Designing a nanobody against an archaeal EFTu-like protein

The target is a translation elongation factor EFTu-like domain-containing protein from unclassified Archaea, possibly a single domain of it.

Target sequence: MGEFLIQSPFADGDEMVLQGIVQSGTVYIGTRLKLIGVEAAVISIEQFNKKISSASQGMNVGLRIKRVKDAEHLSDKIVEF

Starting nanobody, numbered sequentially along the chain: QVQLQESGGGLVQPGGSLRLSCAASGSISSFNSMGWYRQDPGKGRELVALILKRGKTVYAGSVKGRFTISRDNAKNTVYLEMSSLKPEDTAVYYCNAIYIGGPSSTEQFWGQGTQVTVSS

All structures and binding outcomes here are computed predictions, not measurements.

1. Problem: What happens to binding if Leu50Ser + Arg54Gly + Ser104His is introduced into the starting nanobody? Solution: Predicted binding stays about the same. Neither sequence can be placed reliably on the target, so no contacts explain these CDR2 and CDR3 mutations. The start remains the reference, the best design so far and the one on which the next is built.

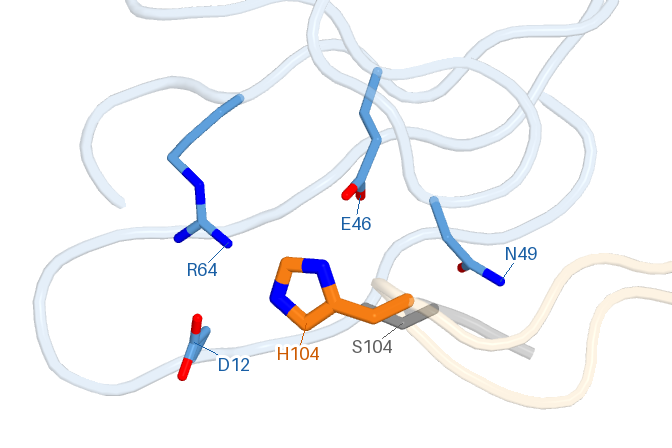
Ser104His is shown with target Asp12, Glu46, Asn49 and Arg64, the old side chain in gray, the new in orange and target residues in blue. The close-ups each come from a single predicted structure, whose polar contacts are dashed; the description keeps to bonds found in a majority of the models.

2. Problem: Should Leu50Arg be considered a downgrade from the reference? Solution: No, it is a predicted upgrade. The nanobody now takes up a defined position, with Arg50 in CDR2 lying against Ile21 on a target strand. Arginine's long hydrocarbon stem may reach this nonpolar surface better than leucine or serine can. This design becomes the reference.

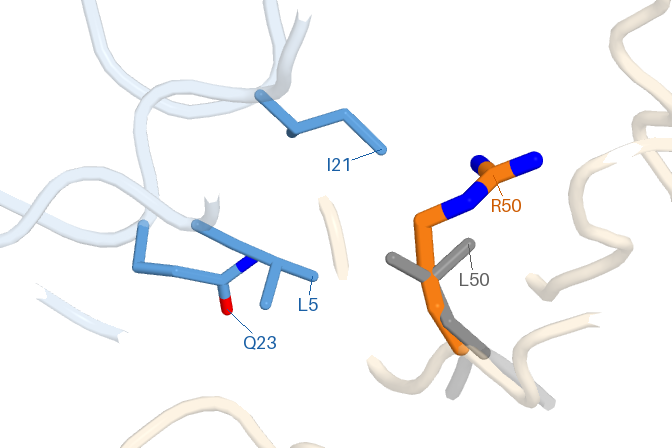
Leu50Arg is shown with target Leu5, Ile21 and Gln23.

3. Problem: Does Pro103Arg + Ser105Gly + Gln108Glu make the nanobody a weaker binder? Solution: It is predicted to be stronger, in fact. In CDR3, Arg103 keeps proline's contacts with target Phe10 and Val17. It adds a salt bridge to target Asp12, a hydrogen bond to the backbone of target Ala11, and one from its own backbone to target Gln19. These gains probably outweigh its closeness to the positive target Arg64 and a lost hydrogen bond from binder Ser104 to target Glu46. Gly105 and Glu108 make little or no contact, though no mutation's share is isolated. All three are carried forward.

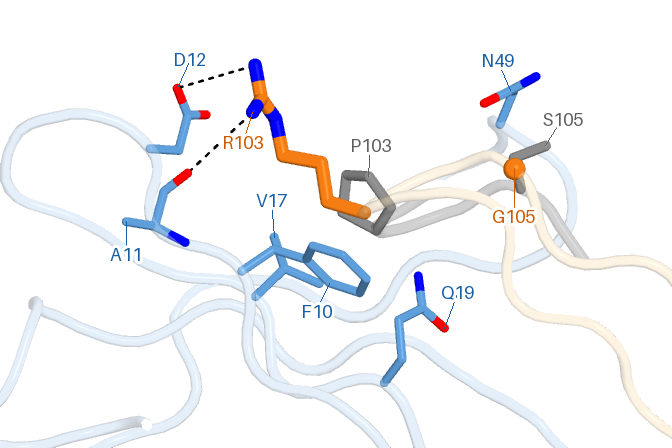
Pro103Arg + Ser105Gly is shown with target Phe10, Ala11, Asp12, Val17, Gln19 and Asn49.

4. Problem: What is the verdict on Lys56Ile + Arg103Pro? Solution: Unfavourable; predicted binding goes down. Lys56 in CDR2 rests against target Asp76 and Ile78, whereas isoleucine reaches only Asp76. Proline at 103 gives up the bonds to target Asp12 and Ala11. Either loss could contribute, and the reference stays.

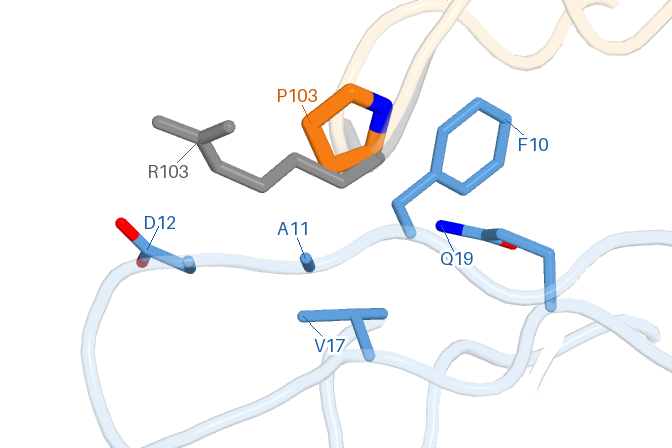
Arg103Pro is shown with target Phe10, Ala11, Asp12, Val17 and Gln19.

5. Problem: Would Leu52Val + Arg103Lys + Ser104Gly be preferred over the reference? Solution: No, the reference is predicted to bind far better. There, Leu52 in CDR2 sits against target Leu5, Gln7 and Asp76, while Arg103 pairs with target Asp12. With both shortened and a flexible glycine at 104, no dependable binding position emerges. The three effects cannot be separated.

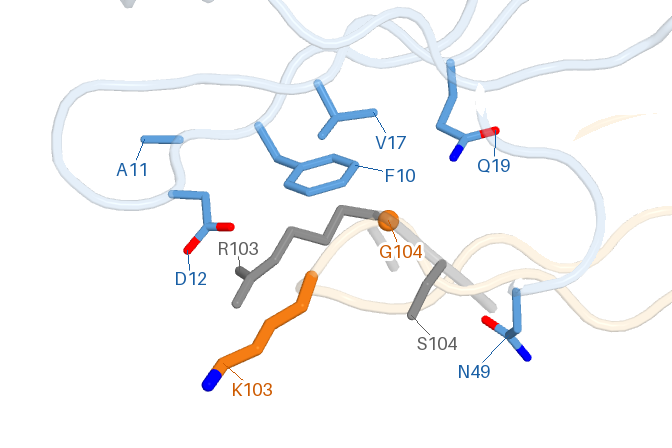
Arg103Lys + Ser104Gly is shown with target Phe10, Asp12, Gln19 and Asn49.

6. Problem: What happens to binding with Arg50Leu + Tyr99Arg + Arg103Pro? Solution: Predicted binding falls sharply, and the arrangement of the complex becomes uncertain. The design removes the arginines that meet target Ile21 and Asp12, which plausibly explains the fall. Binder Tyr99 has no lasting target contact, but an added charge there could also matter. Nothing is kept.

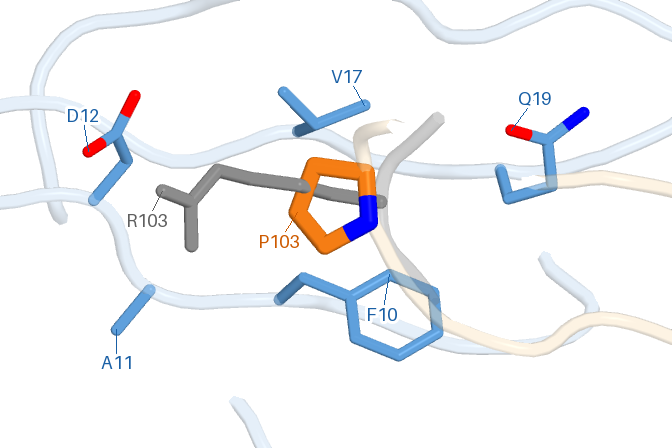
Arg103Pro is shown with target Phe10, Ala11, Asp12, Val17 and Gln19.

7. Problem: Is Ser33Gly + Tyr59Glu a downgrade from the reference? Solution: Yes, a predicted downgrade. Ser33 in CDR1 hydrogen-bonds to target Gln7, which glycine, lacking a hydroxyl, only brushes. Binder position 59 grazes target Gln23 either way. The lost bond seems the likelier cause, although the binder gains others, from the Asn32 backbone to target Gln7 and from Glu108 to target Asn60. The reference stays.

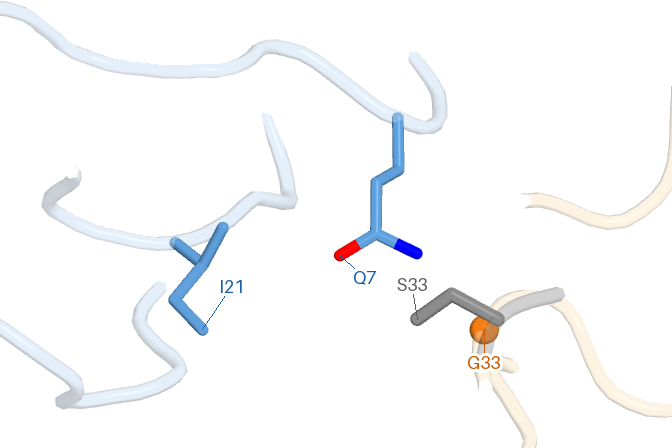
Ser33Gly is shown with target Gln7 and Ile21.

8. Problem: Does Leu52Ile make this a weaker binder? Solution: Yes, it is predicted to be far weaker. Leucine fits against target Leu5, Gln7 and Asp76, but with isoleucine the nanobody finds no reliable position. The two residues are the same size and similarly nonpolar, so shape probably matters: isoleucine branches closer to the backbone. Leu52 is retained.

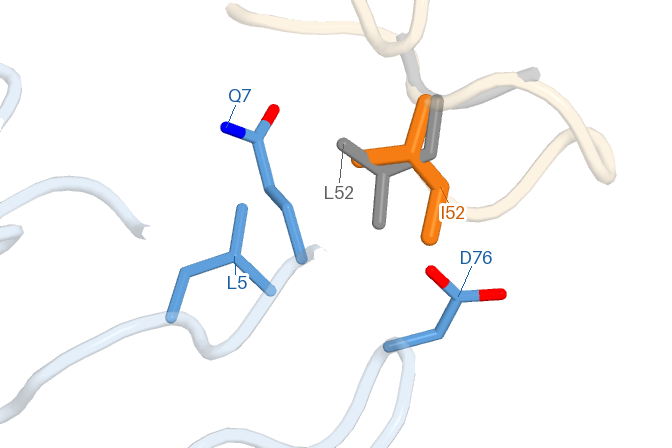
Leu52Ile is shown with target Leu5, Gln7 and Asp76.

9. Problem: What verdict does Lys56Ile + Thr57Ile + Arg103Pro receive? Solution: Very unfavourable; modelled binding drops steeply. Ile56 again misses target Ile78, and Pro103 lacks the bonds to target Asp12 and Ala11. Position 57 has no stable contact before or after, yet binder Leu52 loses target Gln7 and binder Val58 loses target Ile78. Comparison with design 4 suggests that Thr57Ile adds harm, perhaps by shifting CDR2. The reference stays.

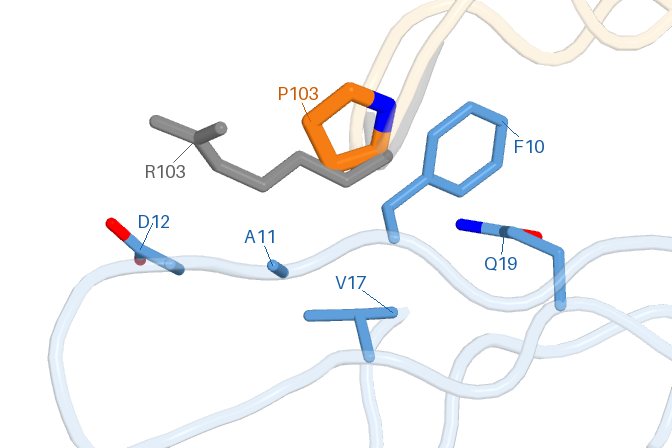
Arg103Pro is shown with target Phe10, Ala11, Asp12, Val17 and Gln19.

10. Problem: Would Ile98Gly + Arg103Lys + Thr106Ser be preferred for engaging the target? Solution: No, the reference is expected to bind far better. Its CDR3 lays Ile98 against target Ile21 and Asn60, and its Thr106 hydrogen-bonds to target Gln19. The new design cannot be placed with confidence. Glycine at 98 may leave a gap in the interface, though the other mutations could contribute.

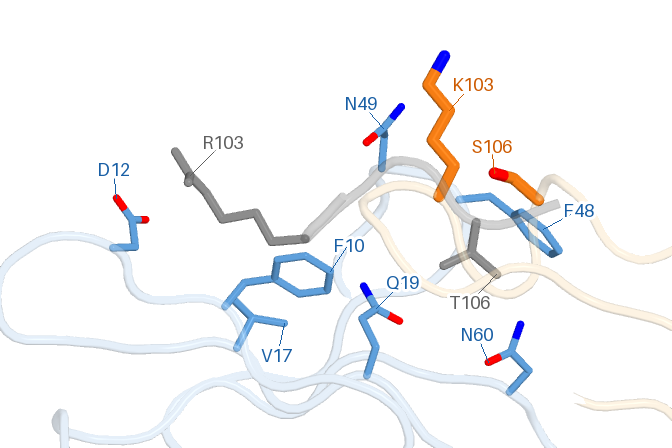
Arg103Lys + Thr106Ser is laid onto the earlier design's pose, with target Phe10, Asp12, Gln19 and Asn60.

11. Problem: What happens to binding if Lys56Val is introduced? Solution: Predicted binding decreases. Lysine lies along target Asp76 and Ile78, while valine only skims Asp76. A new backbone hydrogen bond from binder Tyr59 to target Gln23 does not compensate. Lysine's length, and perhaps its positive charge near the aspartate, seems to suit this spot, and it is retained.

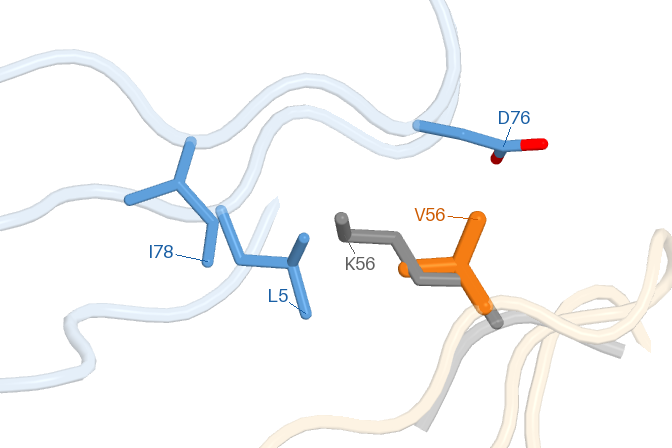
Lys56Val is shown with target Leu5, Asp76 and Ile78.

12. Problem: Should Arg54Gly + Lys56Leu + Tyr59Gly count as a downgrade? Solution: Yes, a large predicted downgrade, with no well-defined complex. It removes two positive side chains near target Asp76 and a light contact with target Gln23. The two glycines may also loosen CDR2, but the causes cannot be told apart. The reference stays.

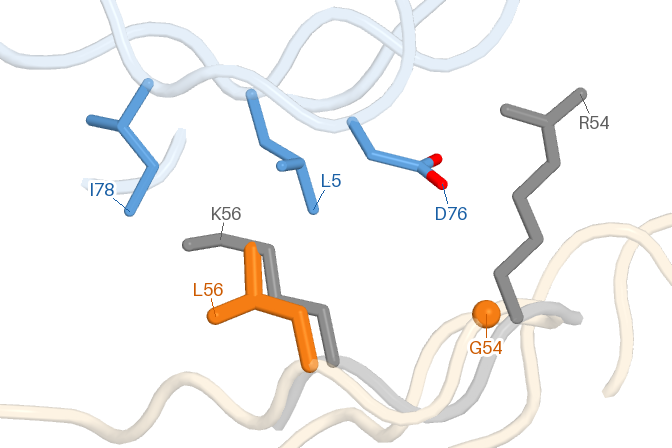
Arg54Gly + Lys56Leu is shown with target Leu5, Asp76 and Ile78.

13. Problem: Does Gly101Ser + Thr106Ser weaken binding? Solution: No, it is predicted to strengthen it. In CDR3, Thr106 hydrogen-bonds to target Gln19, whereas the smaller serine bonds to target Asn60. Position 101 has no persistent contact either way, and binder Leu52 loses its contact with target Gln7. These changes do not clearly explain the gain. Both mutations join the reference.

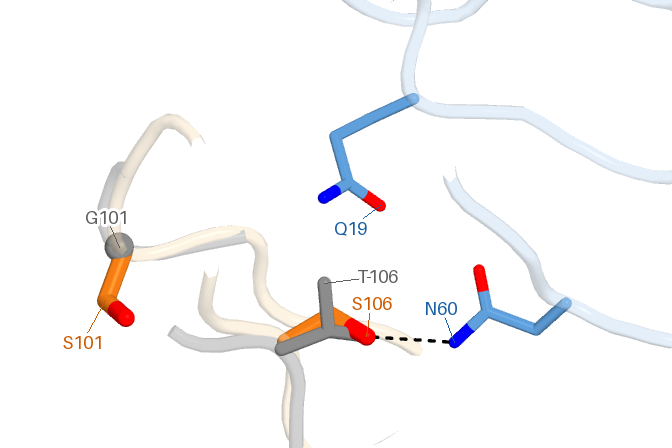
Gly101Ser + Thr106Ser is shown with target Gln19 and Asn60.

14. Problem: What is the verdict on Asn32Asp + Tyr99Leu + Glu107Leu? Solution: Favourable; predicted binding goes up. In CDR1, Asn32 brushes target Gln7 and Ser8, and aspartate only Gln7. In CDR3, position 99 still makes no regular contact, while Leu107 newly grazes target Phe48. The benefit may be indirect: binder Leu52 regains target Gln7, the backbone of binder Gly102 bonds to target Gln19, and binder Arg103 is no longer close to target Arg64. All three mutations are kept, with none singled out.

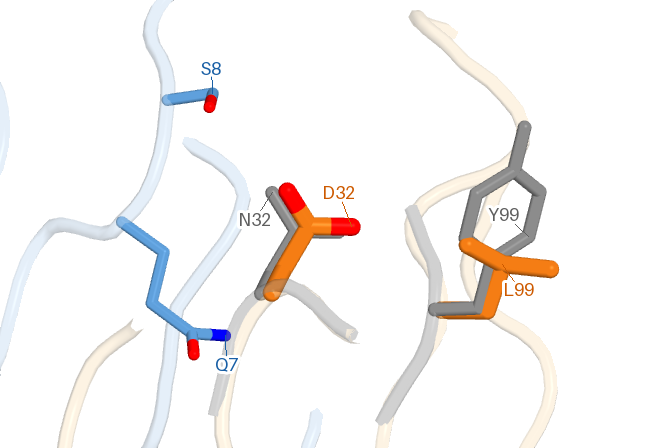
Asn32Asp + Tyr99Leu is shown with target Gln7 and Ser8.

15. Problem: Would Arg103Lys + Ser106Gly + Leu107Val be preferred over the reference? Solution: No, computed binding is far better for the reference. Lys103 keeps the salt bridge to target Asp12 but loses the hydrogen bond to the backbone of target Ala11. Ser106, by now only lightly touching target Gln19, Phe48 and Asn60, gives way to a glycine that brushes Phe48 alone. Contact at 107 is unchanged. Charge alone may not suffice at 103, although that mutation is not isolated.

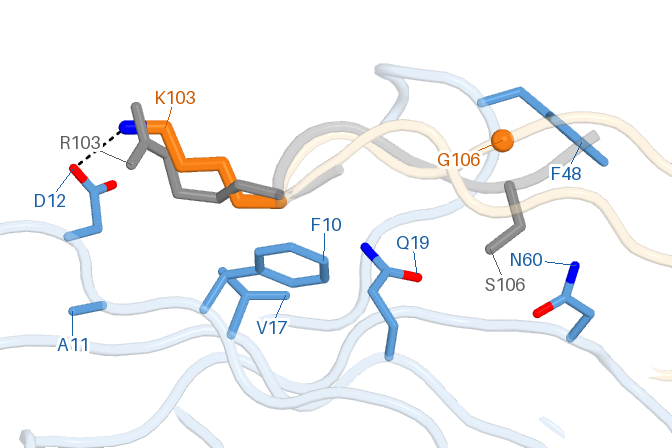
Arg103Lys + Ser106Gly is shown with target Ala11, Asp12, Gln19, Phe48 and Asn60.

16. Problem: What happens to binding with Leu52Met + Ile98Trp + Ser104Gly? Solution: Predicted binding decreases greatly, and the nanobody has no settled position. Two packing residues change together: Leu52, beside target Leu5, and Ile98, beside target Ile21. Tryptophan may be too bulky where glycine was too small, but methionine or the loss of Ser104 could also be responsible. Nothing is kept.

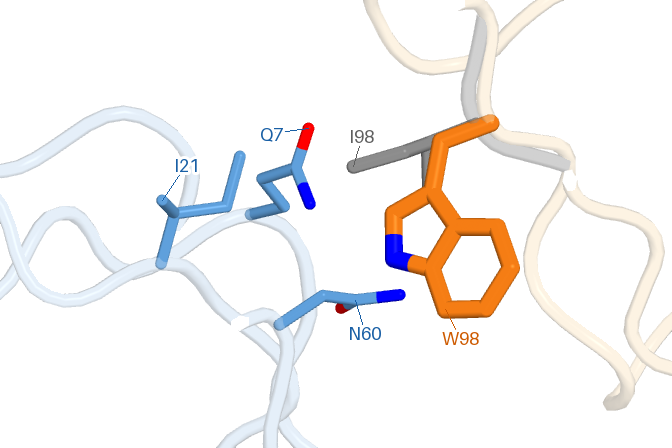
Ile98Trp is laid onto the earlier design's pose, with target Gln7, Ile21 and Asn60.

17. Problem: Is Leu52Gln a downgrade from the reference? Solution: Yes, a large one is predicted. Glutamine still meets target Leu5 and Asp76 and adds hydrogen bonds to target Gln7 and Asp76, while binder Ile100 loses its packing against target Gln19. The new bonds probably fail to repay the cost of burying a polar amide where leucine fits well. Leu52 stays.

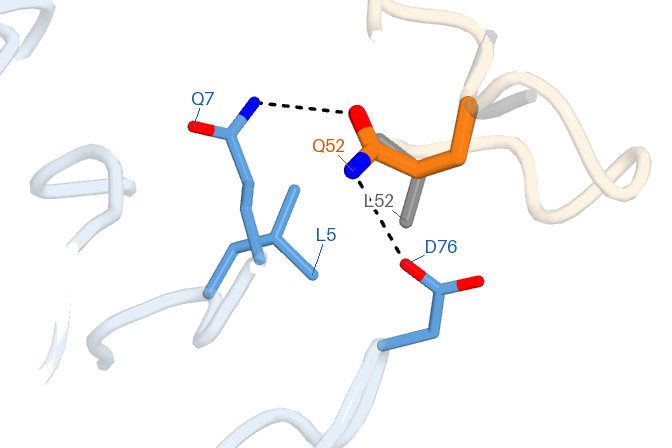
Leu52Gln is shown with target Leu5, Gln7 and Asp76.

18. Problem: Does Arg103Thr make the nanobody a weaker binder? Solution: Yes, it is predicted to be weaker. Threonine keeps contact with target Phe10 and Val17 but loses the salt bridge to target Asp12 and the hydrogen bonds to target Ala11 and Gln19. This single mutation shows that arginine itself contributes, probably through those polar contacts. Arg103 stays.

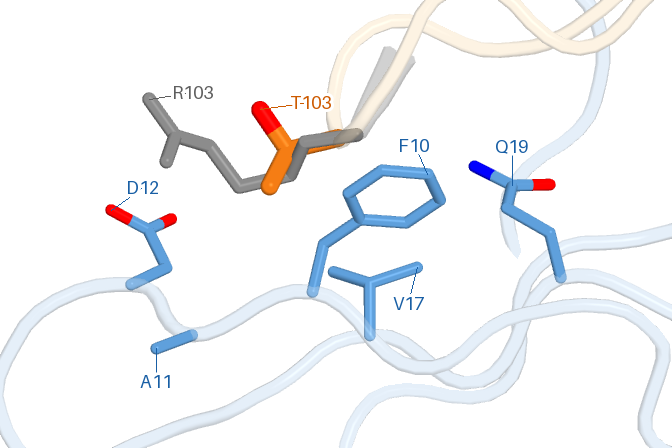
Arg103Thr is shown with target Phe10, Ala11, Asp12, Val17 and Gln19.

The best overall is design 14, which has a confidently modelled interface and is predicted to bind far better than the start. It carries Asn32Asp + Leu50Arg + Tyr99Leu + Gly101Ser + Pro103Arg + Ser105Gly + Thr106Ser + Glu107Leu + Gln108Glu.

Final sequence: QVQLQESGGGLVQPGGSLRLSCAASGSISSFDSMGWYRQDPGKGRELVARILKRGKTVYAGSVKGRFTISRDNAKNTVYLEMSSLKPEDTAVYYCNAILISGRSGSLEFWGQGTQVTVSS

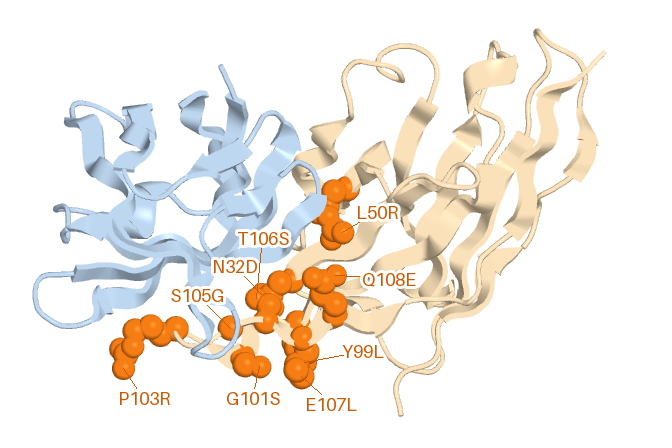
The final complex shows the target in pale blue and the binder in pale orange, with side chains that differ from the start as orange spheres.

The predictions favour a binder that covers the target's strands with well-fitting nonpolar groups and brings long, positive side chains to its aspartates. Single mutations support four binder residues most directly: Arg50 reaching target Ile21, Leu52 fitting against target Leu5, Gln7 and Asp76, Lys56 spanning target Asp76 and Ile78, and Arg103 bonding to target Asp12 and Ala11 while covering Phe10 and Val17.

Other positions are supported only by combined mutations or by the final model. Nonpolar Val58, Ile98 and Ile100 cover target Ile78, Ile21 and Phe10, respectively, and binder Arg54 forms a salt bridge with target Asp76. Binder Ser33 and Glu108 hydrogen-bond to target Gln7 and Asn60, while framework Tyr37 and Leu47 meet target Gly58.

The predictions disfavour replacing Leu52, even with its isomer or a residue that adds hydrogen bonds, and putting short, uncharged side chains at 56 or 103. Less conclusively, they also argue against lysine at 103, glycine or tryptophan at 98, isoleucine at 57 and removing the hydroxyl at 33.